User: The target is RNA polymerase subunit sigma-70 from Oscillospiraceae.

Target sequence: MGQANDRFQKLYEDLHDKMLRVAYRMVGSVETSEDLVQNAFLLALFQESELMRHPNPEGWLMRVLQNLALNERRRLKSHPETSLDSLLDLAGETPANALEDMLPKQLSKADREILIWRFEQNMDYDEIAERLGISETGCRSRVSRAVKRCRELLQQT

Starting minibinder: MSKAARAFDKAKKRLTKAKERLMSMDPKSEETRRAKEEKVREADELIDKAEKALIKLDDDDDDDDDILEFVSLLVEMGILVAKIAFDMILIAGE

Here is the predicted structure of the unmutated complex.
């Protein structure tokens, strides 16, 4: 009862057909696509209160679906797995780039990447610096600049 | 160690690292101070819930609801890592 259930039903109605089409493009099977979409919505149902407070619940669902579909494509090429095993794999790997959905869209790719590495993936400055081929001091400066740019963009919206 | 236990251990390590980094930061506003305190509490509670859900999976009668509950809690742990990361960005920019 109430607005959370209505909003969840609207999310399902708005996205269901799109999710089926996206899944079908990735896995090429109607039956598998239906299973993947069903599993994505089962996860959403178990997390309904958190999802309804998420700043981008549609993006969250689409990213979950895409990860499930990618795992299924990998499984079909290597060894078949059940849909429940795919859910366990997703949960164990954690949806990649969940922070990405929370960052301002105007943030540059480079700034987005370094914020994800530093704050979501917990990479140390020396690890990031090595990956980028720059000094640790330069890396700290780039992270600081990315933080500042992110805050500036959030204040404009 | 079972696949579920390995998934929990990986999620717990990741969330614990995020929590500990957040705990070391010094918020400069009341808003970010409350966010920090809330996220630290949420991380501890969520780890506890997921561990209890893992224990239920080790019983002989694993039904689909127990599996989905556990998987949902692991996904929630990953989302909380991202929420903590976002709060750390806000605090770092103060």
């Amino acid at each position: 009862m109430g607005q959370a259930n209505d909003r969840f039903q609207k999310l399902y109605e708005d996205l269901h057909d799109k999710m089926l089409r996206v899944a079908y493009r990735m896995v090429g099977s109607v039956e598998t696509s239906e299973d993947l979409v069903q599993n994505a919505f089962l996860l959403a149902l178990f997390q309904e209160s958190e999802l309804m407070r998420h700043p981008n619940p549609e993006g969250w669902l689409m990213r979950v679906l895409q990860n499930l579909a990618l795992n299924e494509r990998r499984r079909l090429k290597s060894h078949p797995e059940t849909s429940l095993d795919s859910l366990l794999d997703l949960a164990g790997e954690t949806p990649a780039n969940a922070l990405e959905d929370m960052l301002p869209k105007q943030l540059s790719k480079a700034d987005r990447e370094i914020l994800i590495w530093r704050f979501e993936q917990n990479m140390d400055y020396d690890e990031i610096a090595e990956r980028l081929g720059i000094s640790e001091t330069g890396c700290r400066s780039r992270v600081s600049r990315a933080v500042k740019r992110c805050r500036e963009l959030l204040q404009q919206t | 160690m079972s696949k579920a236990a390995r998934a929990f251990d990986k999620a717990k390590k990741r969330l614990t690292k995020a929590k500990e980094r957040l705990m070391s930061m010094d918020p400069k506003s009341e808003e970010t101070r409350r966010a920090k305190e809330e996220k630290v509490r949420e991380a501890d509670e969520l780890i506890d819930k997921a561990e209890k859900a893992l224990i239920k999976l080790d019983d002989d009668d694993d039904d689909d609801d127990d599996i989905l509950e556990f998987v949902s809690l692991l996904v929630e742990m990953g989302i909380l890592v991202a929420k903590i990361a976002f709060d750390m960005i806000l605090i770092a920019g103060e």

Expert: Every structure and effect on binding here is a computed estimate, not a measurement.

User: Binder Ala18 has no steady target contact. Does serine in its place improve or worsen binding?

Expert: It improves predicted binding, and this mutant becomes the template. The new hydroxyl on helix 1 hydrogen-bonds to target Asn122, probably supplying a useful link with little added bulk.

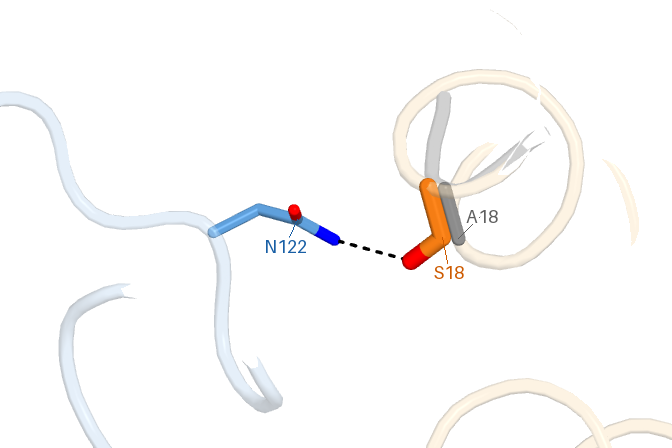
Serine (orange) in place of Ala18 (gray), with target Asn122 (blue). These views use one predicted model apiece and draw its polar contacts as dashes; the text goes by what most predictions agree on, which may be fewer bonds.

User: Ala82, on binder helix 3, rests against target Ala98 and Leu99. Is glycine tolerated there?

Expert: Yes, with predicted affinity about unchanged, so the template stays. Glycine only grazes those residues, suggesting the methyl group contributes little.

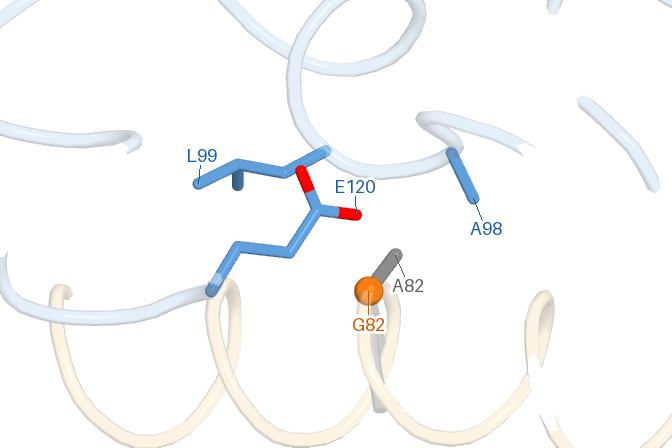
Glycine in place of Ala82, with target Ala98, Leu99 and Glu120.

User: Binder Arg21 hydrogen-bonds to target Asn122 and the Arg118 backbone. What's the verdict on lysine there, plus valine in place of Ala82?

Expert: Unfavourable, with weaker predicted binding. Lysine gains a salt bridge to target Asp124 but loses the Arg118 bond, while valine additionally reaches target Asn97 and Met102. Packing against target Trp60 also disappears. Either substitution could be responsible.

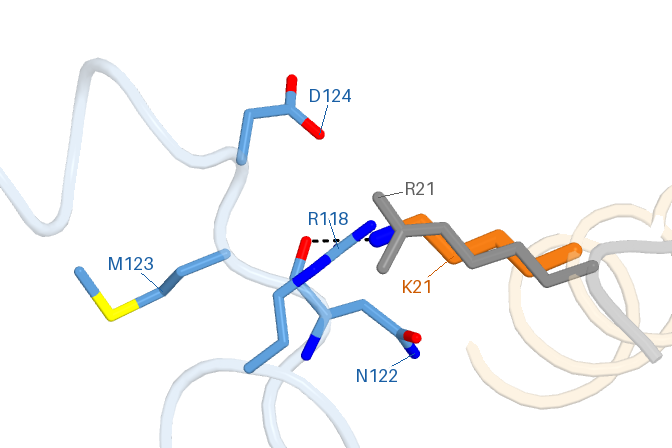
Lysine in place of Arg21, with target Arg118, Asn122 and Asp124.

User: Binder Ser72 touches target Phe46 and hydrogen-bonds to Gln47. Does glutamate there help or hurt?

Expert: Neither; it looks neutral in the prediction and isn't kept. Glutamate finds no steady partner, so serine's contacts seem dispensable.

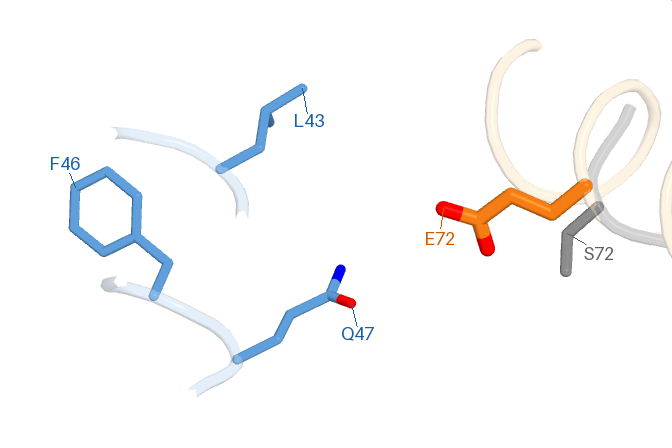
Glutamate in place of Ser72, with target Phe46 and Gln47.

User: Binder Lys10 grazes target Gly92, and binder Ile89 nestles among target Leu99, Leu115, Phe119 and Cys150. Are glutamate in place of Lys10 and valine in place of Ile89 tolerated together?

Expert: No, predicted affinity drops. Glutamate makes no steady contact, and valine loses both leucines. The shorter side chain may underfill this hydrophobic pocket, though neither substitution is tested alone.

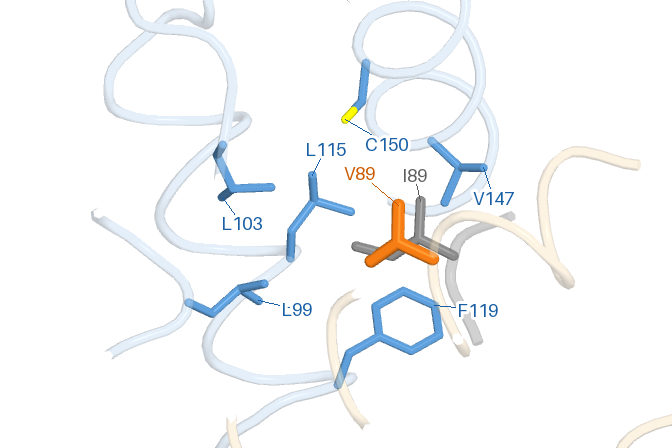
Valine in place of Ile89, with target Leu99, Leu115, Phe119 and Cys150.

User: Binder Phe86 lies against target Leu99, Met102 and Leu154. What's the verdict on glutamate there?

Expert: Unfavourable: modelled binding weakens. Glutamate only skims the first two and loses the third. A charged group is probably a poor substitute for an aromatic ring on this greasy patch.

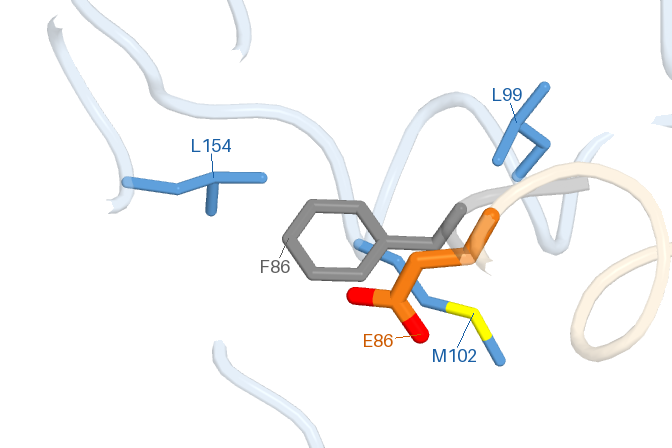
Glutamate in place of Phe86, with target Leu99, Met102 and Leu154.

User: Does lysine in place of Ser18, which hydrogen-bonds to target Asn122, improve or worsen binding?

Expert: It greatly worsens predicted binding. Lysine keeps that bond and adds one to the target's Phe119 backbone, but binder Arg21 loses its bond to target Arg118, and binder Ala85 leaves target Glu120. The longer chain may displace its neighbours.

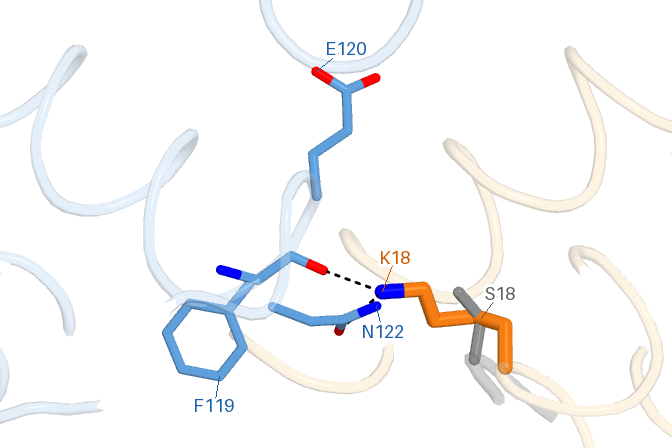
Lysine in place of Ser18, with target Phe119, Glu120 and Asn122.

User: Binder Lys3 touches target Leu88 and forms a salt bridge with Asp89; binder Asp65 brushes target Phe46. Are methionine in place of Lys3 and histidine in place of Asp65 tolerated?

Expert: Yes, expected affinity is about the same, and the template stands. Methionine keeps the leucine contact without the salt bridge, and histidine settles against target Phe46. These effects may be small or may cancel.

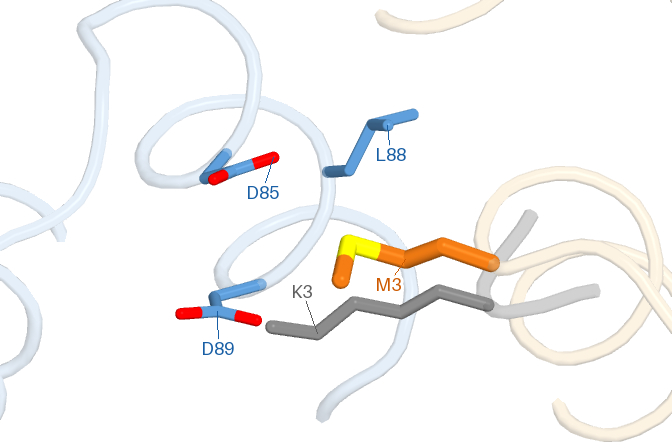
Methionine in place of Lys3, with target Asp85, Leu88 and Asp89.

User: Binder Leu68 and Val75 contact target Phe46 and Trp60, respectively. What's the verdict on phenylalanine in place of Leu68 with arginine in place of Val75?

Expert: Favourable: predicted binding improves, and both enter the template. Phenylalanine lies against target Leu42 and Leu87, and arginine against target Ala91. The ring may suit those nonpolar leucines, but the gain can only be credited to the pair.

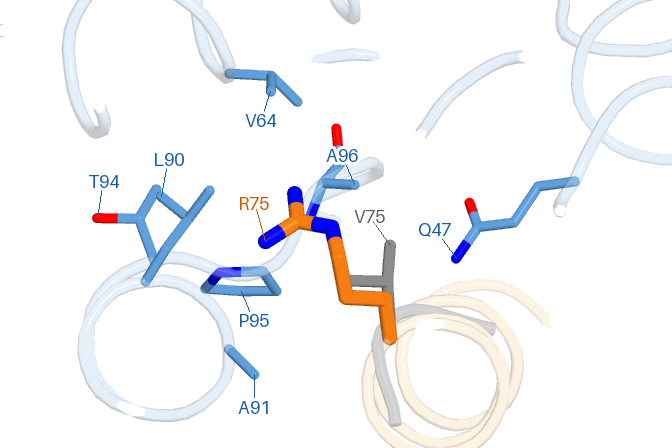
Arginine in place of Val75, with target Gln47, Ala91 and Ala96.

User: Does glutamate in place of Ile89, in the pocket by target Leu115 and Phe119, strengthen or weaken binding?

Expert: It weakens predicted binding sharply, and the binder can no longer be placed reliably. Burying a negative charge among nonpolar residues is probably too costly.

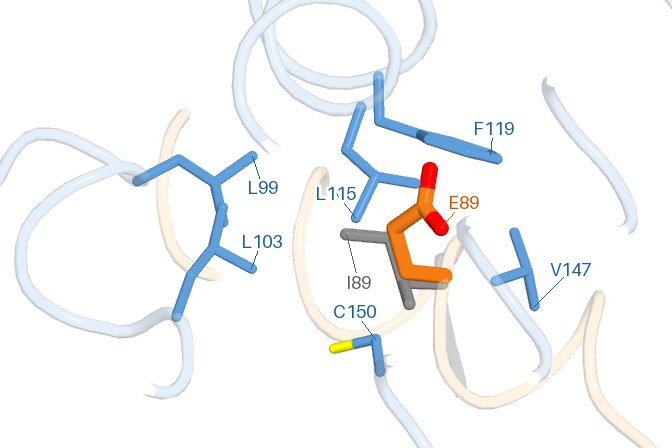
Glutamate in place of Ile89, overlaid on the template's pose, with target Leu99, Leu115, Phe119 and Cys150.

User: Is lysine in place of Ile89 tolerated in that same pocket?

Expert: No, expected affinity falls steeply, again with no trustworthy binding arrangement. The pocket appears to reject either charge.

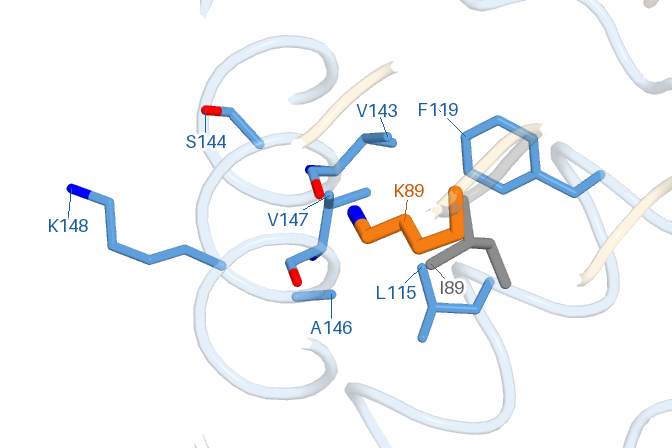
Lysine in place of Ile89, overlaid on the template's pose, with target Leu115, Phe119 and Val147.

User: Binder Phe70 leans on target Leu88. What's the verdict on lysine there?

Expert: Favourable: computed binding improves, making this mutant the template. Lysine touches the same leucine, presumably through its hydrocarbon stem, so the contacts don't explain the gain.

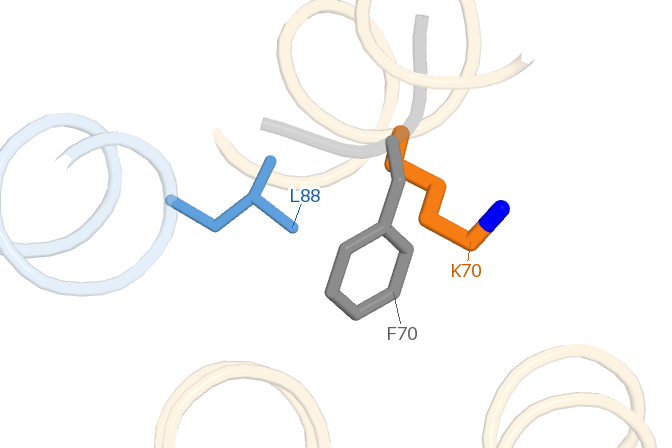
Lysine in place of Phe70, with target Leu88.

User: Binder Arg75 now just brushes target Ala96, and binder Leu90's backbone hydrogen-bonds to target Arg151. Do alanine in place of Arg75 and tyrosine in place of Leu90 improve or worsen binding?

Expert: Neither; the pair is predicted to be neutral and isn't kept. Alanine touches target Gln47, while tyrosine rests on target Arg151 and Leu154 without the backbone bond, perhaps an even trade.

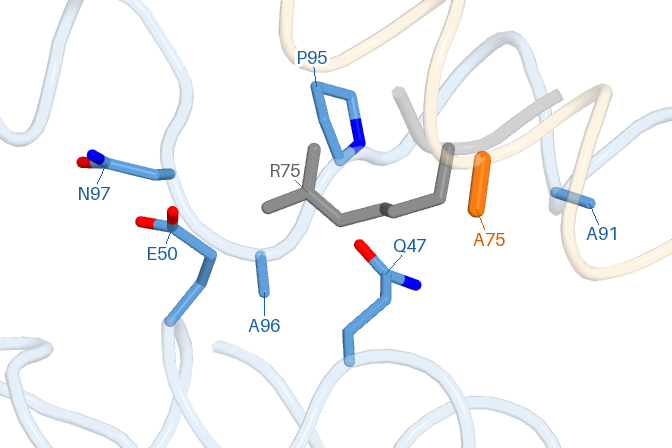
Alanine in place of Arg75, with target Gln47 and Ala96.

User: Is phenylalanine in place of Arg75, beside target Ala96, tolerated?

Expert: Yes, with modelled affinity essentially unchanged, so arginine stays. The ring reaches target Leu43, Gln47 and Ala91, but extra packing here apparently adds little.

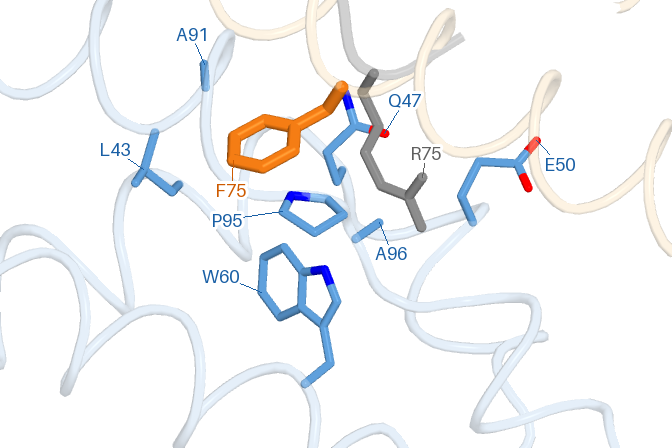
Phenylalanine in place of Arg75, with target Leu43, Gln47 and Ala91.

User: Binder Ala85 sits against target Leu99, Phe119 and Glu120. What's the verdict on tryptophan there?

Expert: Unfavourable, with far weaker predicted binding. Tryptophan touches the same residues, but binder Lys17 and Ser18 lose their hydrogen bonds to target Asn122. Its bulk probably pushes helix 1 away from that loop.

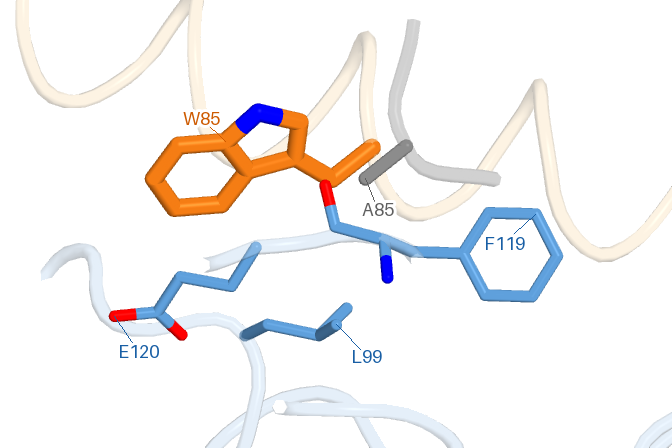
Tryptophan in place of Ala85, with target Leu99, Phe119 and Glu120.

User: Which design is best overall?

Expert: The template carrying Ser18, Phe68, Lys70 and Arg75. It is predicted to bind far better than the starting design, with a confidently modelled interface.

Its sequence: MSKAARAFDKAKKRLTKSKERLMSMDPKSEETRRAKEEKVREADELIDKAEKALIKLDDDDDDDDDIFEKVSLLREMGILVAKIAFDMILIAGE

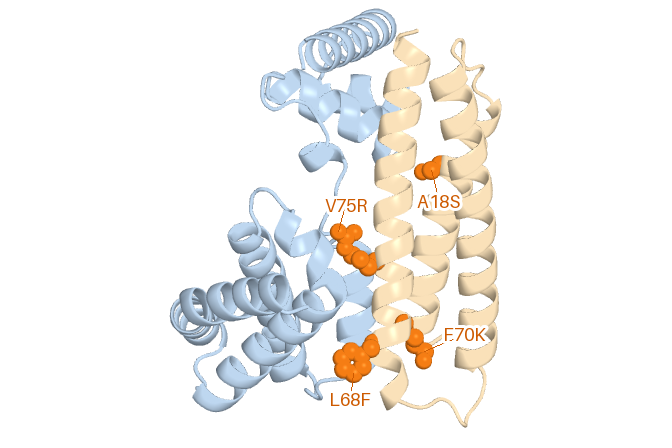
The final complex, with the target pale blue, the binder pale orange and the substituted side chains as orange spheres.

User: What does this target want from a binder?

Expert: The predictions favour a closely fitting hydrophobic face on binder helix 3: isoleucine at 89 among target Leu99, Leu115, Phe119 and Cys150, phenylalanine at 86 against target Leu99, Met102 and Leu154, and a small alanine at 85. On helix 1 they favour a small hydrogen-bonding residue, serine, at 18 facing target Asn122. The best design also retains binder Arg21, bonded to that residue and the target's Arg118 backbone.

Elsewhere on the binder, they favour lysine at 70 and the pairing of Phe68 with Arg75, although 75 accepts phenylalanine about equally. Position 72 tolerates glutamate, and 82 glycine. They argue against either charge at 89, glutamate at 86, and long or bulky side chains at 18 and 85, which can keep their own contacts while apparently disrupting those around them.